Designing a minibinder against holo-[acyl-carrier-protein] synthase

The target is holo-[acyl-carrier-protein] synthase, or possibly one domain of it: MIQGIGVDIIKIERIKKAIERSGKGFIDRVFTIGEQNYCLSMKNKFQHFAVRFAAKEAVLKTFGLGWNSISWKSIEVVNDENGSPMVILHGKIKTVSPGKMFISLSHFEEYAIAFVILEKS

The starting binder has 83 residues: KKQYITLTVEDVDDDDVVVIDVVLDDDNDRVVVVITYPNGSKKVITVNGPPTPEGILALLKSLIKYFLRRGLKNLIIRVRIRN

Predicted complex (target, then binder):
Amino acid sequence: MIQGIGVDIIKIERIKKAIERSGKGFIDRVFTIGEQNYCLSMKNKFQHFAVRFAAKEAVLKTFGLGWNSISWKSIEVVNDENGSPMVILHGKIKTVSPGKMFISLSHFEEYAIAFVILEKS
Amino acid sequence: KKQYITLTVEDVDDDDVVVIDVVLDDDNDRVVVVITYPNGSKKVITVNGPPTPEGILALLKSLIKYFLRRGLKNLIIRVRIRN
């Protein structure tokens, strides 16, 4: 049974500008080391950072939560053995994850888009 | 007793808003989409078959890309579970 759905859309340029303005400060605050290593190895690095940023927003929307007391790094996007994206939850938010999360990352023109569905049992 | 799950995808601009209501109708094995355009007109799309995560992801992705492609950046997506 679907228990929650989250969607987020951002312009890739916004993430690019945040990274260029703040450098490692922004990157280290928002992304895990694993996420950073993955994105920085890619030619379209800003696109990959942007979809992960959108994914974290989408995950919070799935729970009906905001960034009040939740660290950005507590929501990590990784790729499974087939290259498909999946979400790993860390810290306190992990205890409120009662089911399976389905995630889809996409980019389209200047936008990065993330979709998350929480399914229980 | 109905459960409502509301998703909002918004651009910060208050320009033309497209409202996309997605009803997950498990009882009738279908997904009903009601699109409300800025001028108030509506379009209804019915997708037969059980509401699955994979199907809903594909549907939302298609709808969002369609409207972004047309320059409609202010989207409100509301998802309702009918049971």

The site is a largely hydrophobic face of the target's β-strands, running from Ile2 to Ile9 and from Phe102 to Glu119. The binder covers it with its helix and neighbouring strands. All structures here are modelled, so read every effect on binding as a prediction. Each variant is built on the reference, the best design so far.

What does p.Asn39Asp/p.Pro53His/p.Lys65Ile do to the starting binder? Its Asn39 has no lasting target contact, while in its helix Pro53 lies against target Phe102, Ile117 and Glu119, and Lys65 touches target Phe108 and hydrogen-bonds to Ser106. The modelled interaction gets stronger, and this becomes the reference. Asp39 makes no contact, His53 keeps only Phe102, and Ile65 keeps Phe108. The pose shifts: binder Gln3 now touches target Ile2 and hydrogen-bonds to its backbone, and binder Leu75 takes over from Val9 against target Ile9. A hydrophobic neighbour may suit Phe108, but the shift could matter as much.

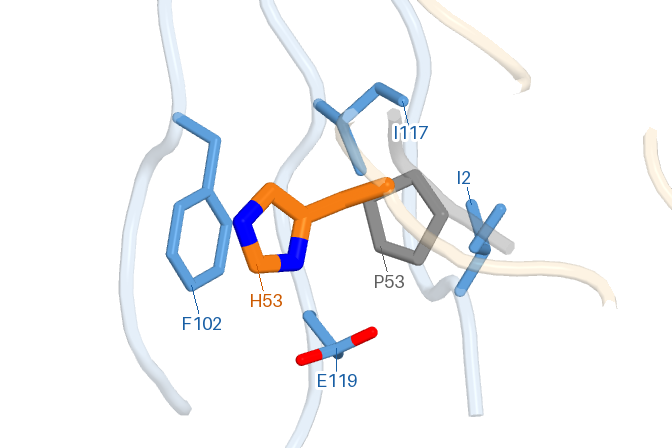
Binder p.Pro53His beside target Ile2, Phe102, Ile117 and Glu119, with the old side chain gray, the new one orange and target residues blue. Here and below, any dashes link polar atoms that lie close in one sampled model; the discussion ignores those that don't recur across predictions.

How does the conservative set p.Arg69Lys/p.Lys73Arg/p.Ile81Val fare? Binder Arg69 rests on target Phe108, loop residue Lys73 grazes target Tyr111, and strand residue Ile81 meets target Gly4. Again the modelled interaction strengthens, and all three are kept. Lys69 stays on Phe108, while Arg73 forms a salt bridge with target Glu110 and a backbone hydrogen bond to Tyr111. Val81, though smaller, touches target Ile2, Gly4 and Ile5. Charge pairing and a closer strand fit are both plausible contributors.

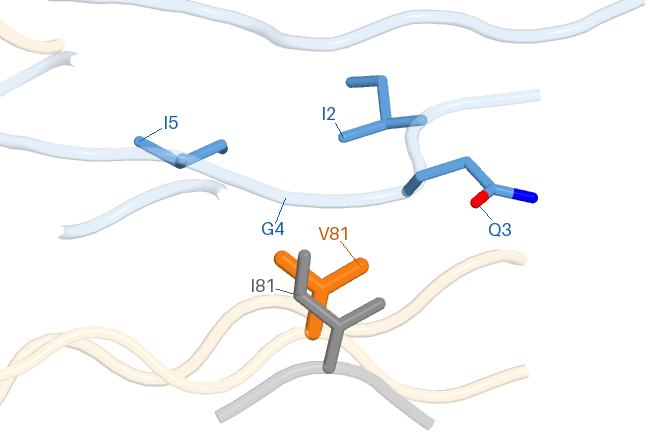
Binder p.Ile81Val beside target Ile2, Gln3, Gly4 and Ile5.

What follows from p.Val47Ile/p.Ile77Val/p.Asn83Ser? Binder Val47 is off the interface, strand residue Ile77 touches target Val7 and Ile9, and terminal Asn83 touches target Met1. The result is a stronger modelled interaction and a new reference. Ile47 stays out of contact, Val77 retains only Val7, and Ser83 just brushes Met1. These reduced contacts do not explain the gain.

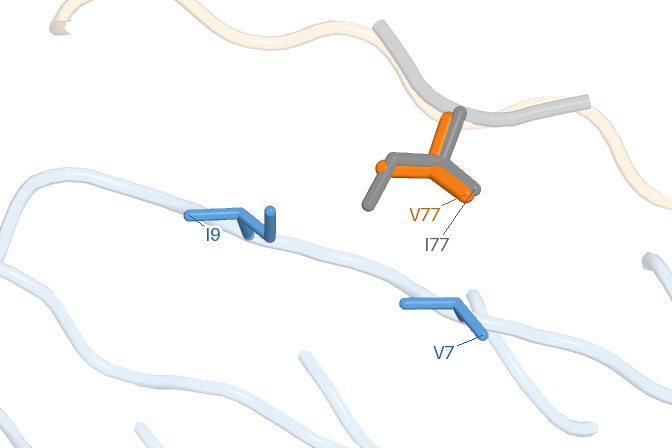
Binder p.Ile77Val beside target Val7 and Ile9.

How does the target respond to p.Asp15Gly/p.Gly49Glu/p.Asn74Asp/p.Ile76Asp? Of these binder residues, only Asn74 reaches it, lightly touching Lys11 and Tyr111 from a loop. The modelled interaction grows stronger, so all four carry forward. Asp74 forms a salt bridge with target Lys11, although binder Arg73 loses its backbone bond to Tyr111. The other three still make no steady contact. The new charge pair is the likeliest explanation, but it is not tested alone.

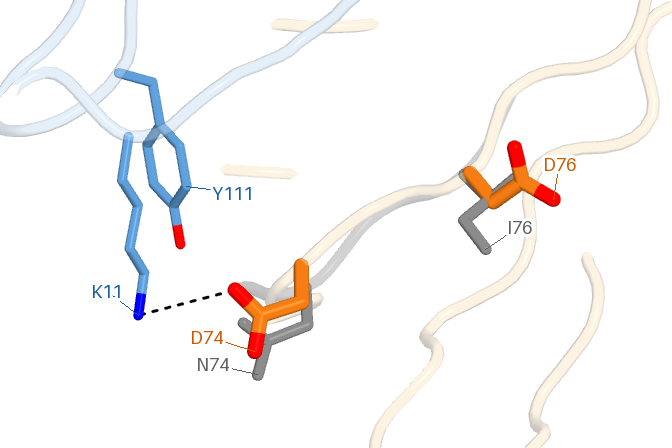
Binder p.Asn74Asp/p.Ile76Asp, with target Lys11 and Tyr111.

Does p.Gln3Glu/p.Ile65Leu make a difference? Binder Gln3, in the first strand, touches target Met1 and Ile2 and bonds to the Ile2 backbone, while Ile65 sits on target Phe108. The modelled interaction gets weaker, and the reference stands. Both new residues keep those contacts, and binder Val79 even adds target Val7. The contacts leave the loss unexplained, though the added charge or altered branching could be responsible.

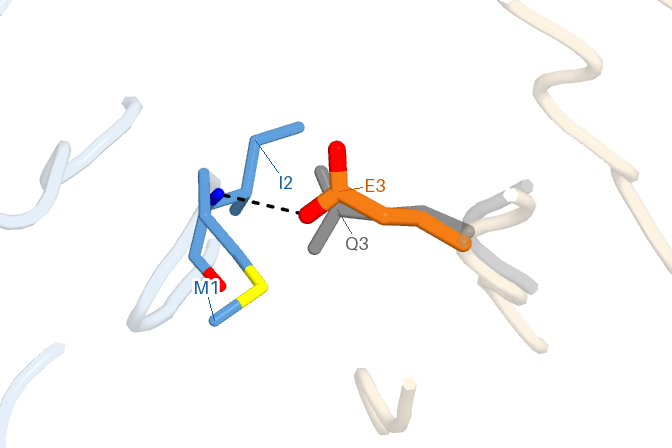
Binder p.Gln3Glu beside target Met1 and Ile2.

What happens with larger side chains in the binder's last strand, as in p.Val79Phe/p.Val81Met? Val79 touches target Ile5, and Val81 touches target Ile2, Gly4 and Ile5. A much weaker modelled interaction rules this variant out. Phe79 reaches Gly4 and Ile5, but Met81 has no stable contact, and binder Asp74 loses its bridge to target Lys11. The strand probably lies too close to the target to accommodate this much bulk.

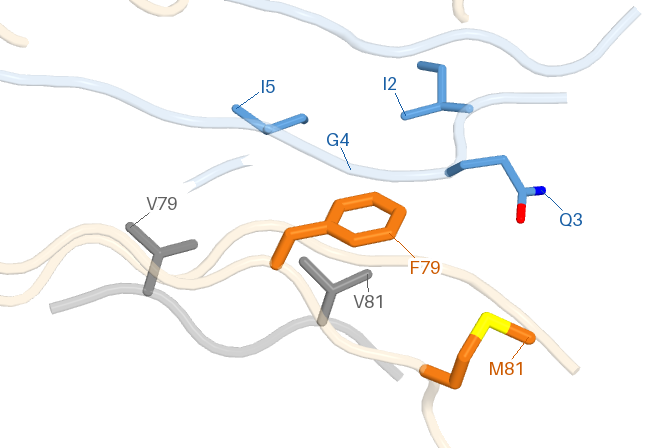
Binder p.Val79Phe/p.Val81Met beside target Ile2, Gln3, Gly4 and Ile5, with the old binder laid onto the new pose.

Where does p.Ser41Glu/p.Phe67Leu lead? Neither binder residue, Ser41 in a strand or Phe67 in the helix, steadily touches the target. The modelled interaction comes out stronger, making this the reference. The new residues make no contact either, and binder Lys61 loses a hydrogen bond to target Ser106. Any benefit is presumably indirect, perhaps through the binder's own packing.

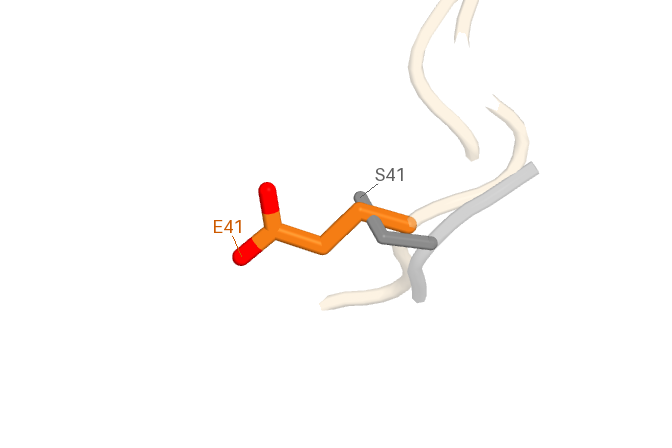
Binder p.Ser41Glu, with no target residue near enough to draw.

What about p.Lys1Met/p.Asp14Thr? Binder Lys1, at the chain's start, and Asp14, in a loop, both lack regular target contacts. The modelled interaction is about the same, and neither replacement is kept. Binder Met1 does settle against the target's own Met1, while Thr14 stays clear. A contact between two chain ends may be too mobile to add much.

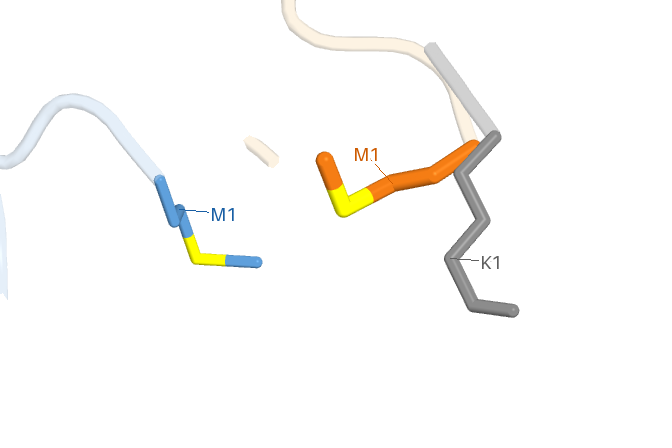
Binder p.Lys1Met beside target Met1.

How does the helix take p.Ile56Met/p.Leu60Asn/p.Ile64Thr/p.Lys69Val? Binder Ile56 touches target Ile117, Leu60 touches target Phe115, Ile64 touches target Ile9, Ile113 and Phe115, and Lys69 touches target Phe108. The modelled interaction becomes far weaker, and the reference is unchanged. The binder cannot be placed reliably, so no new contacts can be read. Polar Asn60 and Thr64 are the main suspects, since burying polar groups against a hydrophobic surface costs them their bonds to water.

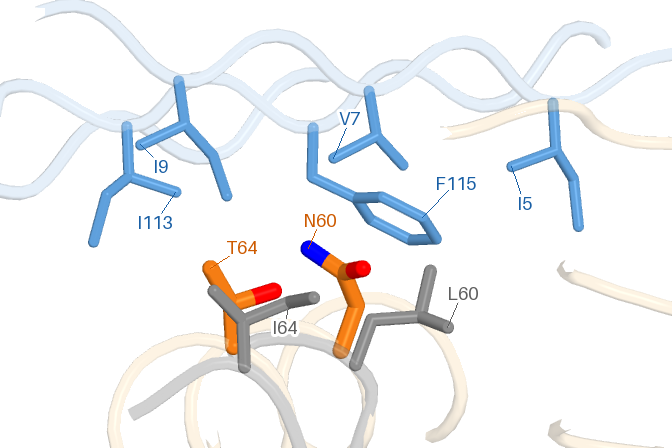
Binder p.Leu60Asn/p.Ile64Thr beside target Ile5, Val7, Ile9, Ile113 and Phe115.

What is the effect of p.Gln3Met/p.Leu24Glu/p.Lys69Glu? Binder Gln3 holds target Met1 and Ile2, strand residue Leu24 skims that same Ile2, and Lys69 leans on target Phe108. The modelled interaction weakens sharply, and the variant is dropped. Met3 loses the hydrogen bond and hardly reaches Ile2, Glu24 makes no contact, and Glu69 remains on Phe108. The looser hold on the target's first strand may contribute, as may a negative charge placed near target Glu109 and Glu110.

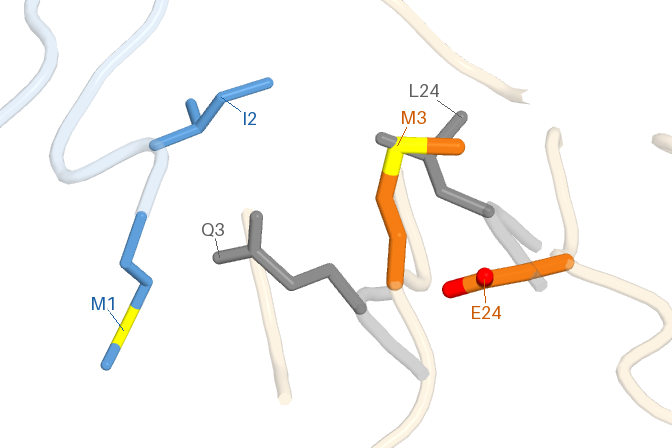
Binder p.Gln3Met/p.Leu24Glu, with target Met1 and Ile2.

What comes of p.Gln3Met/p.Leu60Ser/p.Leu68Ala/p.Leu75Ala? Besides Gln3 at target Met1 and Ile2, it replaces three binder leucines: Leu60 on target Phe115, Leu68 on target Phe108 and Tyr111, and Leu75 on target Ile9. Here the modelled interaction is far weaker, so nothing is retained. No dependable pose emerges. Serine and alanine are probably too short to cover these hydrophobic residues, although Met3 also appears in the previous variant and may share the blame.

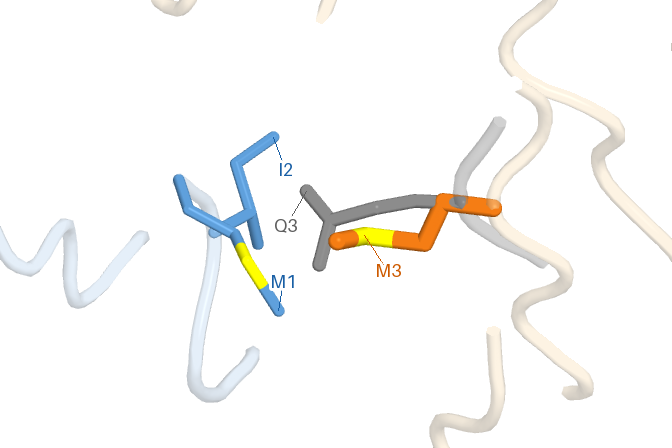
Binder p.Gln3Met beside target Met1 and Ile2.

How does p.Gln3Asn/p.Leu57Phe/p.Arg73Glu/p.Val79Leu compare? Binder Gln3 meets target Met1 and Ile2, and Val79 meets target Ile5. Helix residue Leu57 spans target Phe102, Ile103, Ser104, Phe115 and Ile117, while Arg73 pairs with target Glu109 and Glu110 and touches Tyr111. The modelled interaction falls far below that of the reference, which stays. Phe57 and Leu79 keep the same partners, but the shorter Asn3 only brushes Met1. Glu73 pairs with target Lys11 instead, and binder Asp74 loses that bridge and its hydrogen bonds to Tyr111. The charge reversal plausibly disrupts the whole loop's arrangement, though the other replacements may add to the loss.

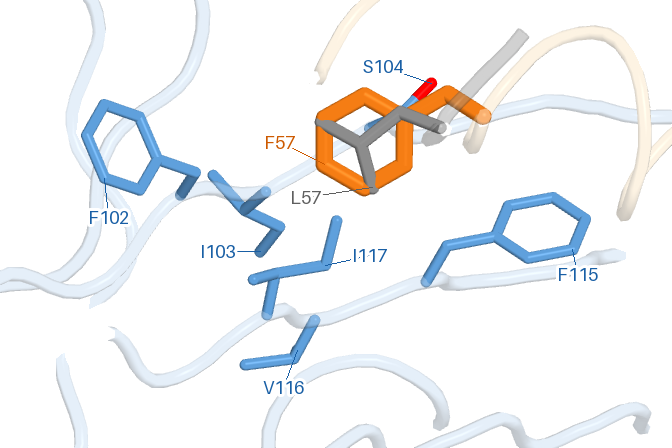
Binder p.Leu57Phe beside target Phe102, Ile103, Ser104, Phe115, Val116 and Ile117.

Which way does p.Gln3Leu/p.His53Phe/p.Ile56Met/p.Ile65Thr go? Binder Gln3 contacts target Met1 and Ile2, while His53, Ile56 and Ile65 rest on target Phe102, Ile117 and Phe108, respectively. The modelled interaction gets weaker, and the variant is set aside. Phe53 spreads over target Met1, Ile2, Phe102, Ile117 and Glu119, binder Leu60 gains Ile117, and Thr65 keeps Phe108. However, Leu3 touches Ile2 without a hydrogen bond, Met56 only grazes Ile2 and Ile117, and binder Arg73 lets go of target Glu110. The wider aromatic contact apparently does not make up for the other changes.

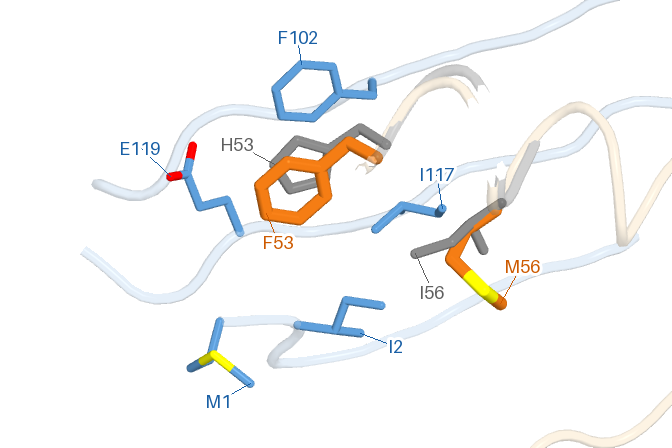
Binder p.His53Phe/p.Ile56Met beside target Met1, Ile2, Phe102, Ile117 and Glu119.

Does p.Asp14Thr/p.Asp16Glu/p.Leu72Tyr matter? Binder Asp14 and Leu72 lie in loops and Asp16 in a strand, none in sustained contact with the target. The modelled interaction is essentially unchanged, as is the choice of reference. The new side chains also stay off the target, which probably explains the tolerance.

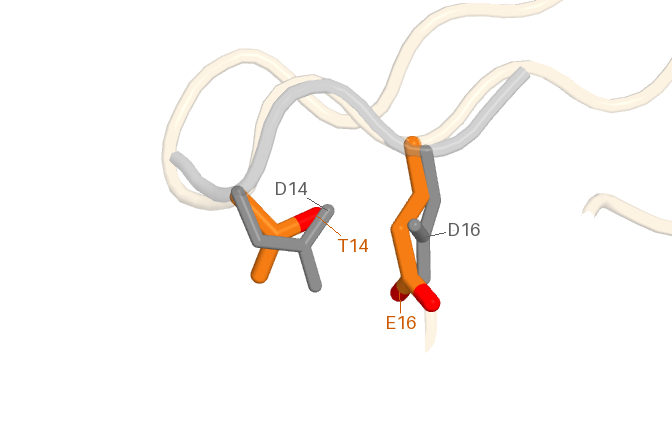
Binder p.Asp14Thr/p.Asp16Glu, with no target residue within drawing range.

What does p.Ile5Val/p.Arg80Glu do to the binder's strands? Its Ile5 touches the target's Ile5, and its Arg80 has no target partner. The modelled interaction holds about level, and the variant is not adopted. Val5 preserves the contact and Glu80 makes none, suggesting that either branched hydrophobic residue serves at binder position 5.

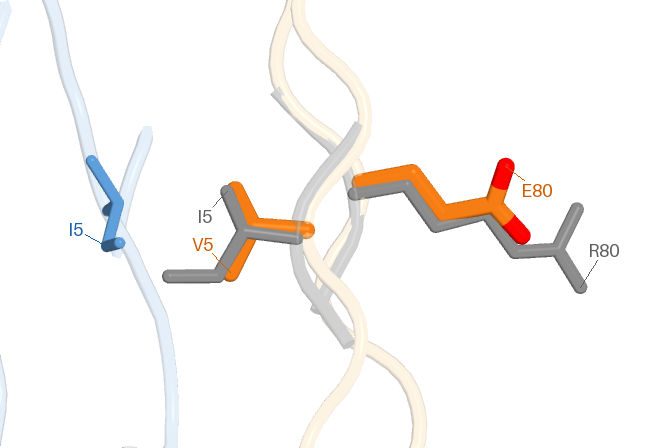
Binder p.Ile5Val/p.Arg80Glu, with target Ile5.

What happens when p.Val32Asp/p.Lys43Glu adds negative charge? Binder Val32 and Lys43 sit in strands away from the interface. Little changes in the modelled interaction, and the reference remains. Neither new residue contacts the target. Binder Arg73 loses its bridge to target Glu110, so that particular pairing may be dispensable.

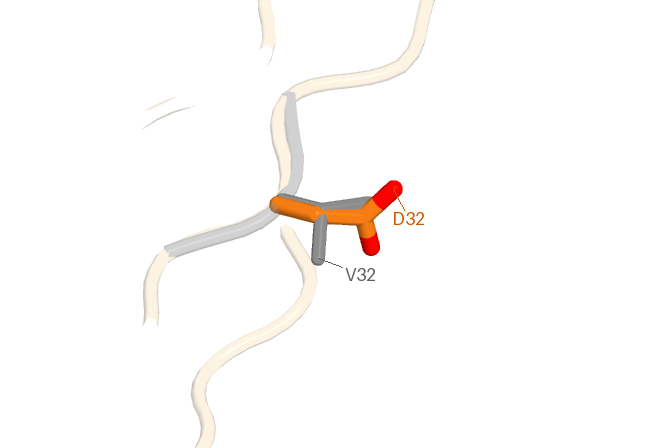
Binder p.Val32Asp, with no target residue close enough to show.

The best design overall is the one completed by p.Ser41Glu/p.Phe67Leu, which also carries the replacements of the first four variants. Its modelled interaction is far stronger than the starting binder's, and its interface is predicted with confidence.

Its sequence is: KKQYITLTVEDVDDGDVVVIDVVLDDDNDRVVVVITYPDGEKKVITINEPPTHEGILALLKSLIIYLLKRGLRDLDVRVRVRS

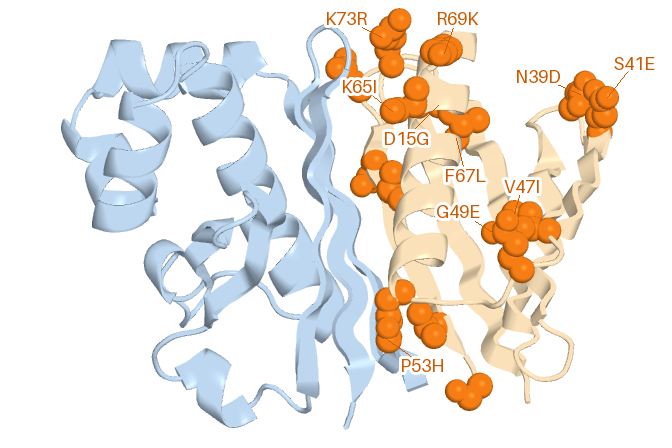
The final complex, with the target pale blue, the binder pale orange and side chains that differ from the start as orange spheres.

The predictions favor a binder helix that covers the target's sheet with aliphatic side chains: Ile56, Leu57, Leu60 and Ile64 over the patch around target Phe115 and Ile117, and Ile65 and Leu68 against target Phe108. Binder His53 and Lys69 flank this stretch. Alongside it, they favor binder Leu75 on target Ile9 and compact valines at binder positions 77, 79 and 81, along target Val7, Ile5, Gly4 and Ile2.

At the edges, the predictions favor binder Gln3 bonded to the target's Ile2 backbone, since every variant replacing it is weaker in the models. They also favor matched charges, with binder Arg73 facing target Glu109 and Glu110 and binder Asp74 facing target Lys11. They disfavor small or polar residues in the hydrophobic centre, added bulk at binder positions 79 and 81, and acidic residues at binder positions 69 and 73. Because every variant combines replacements, these preferences are inferences from groups, and extra contacts alone do not guarantee a stronger modelled interaction.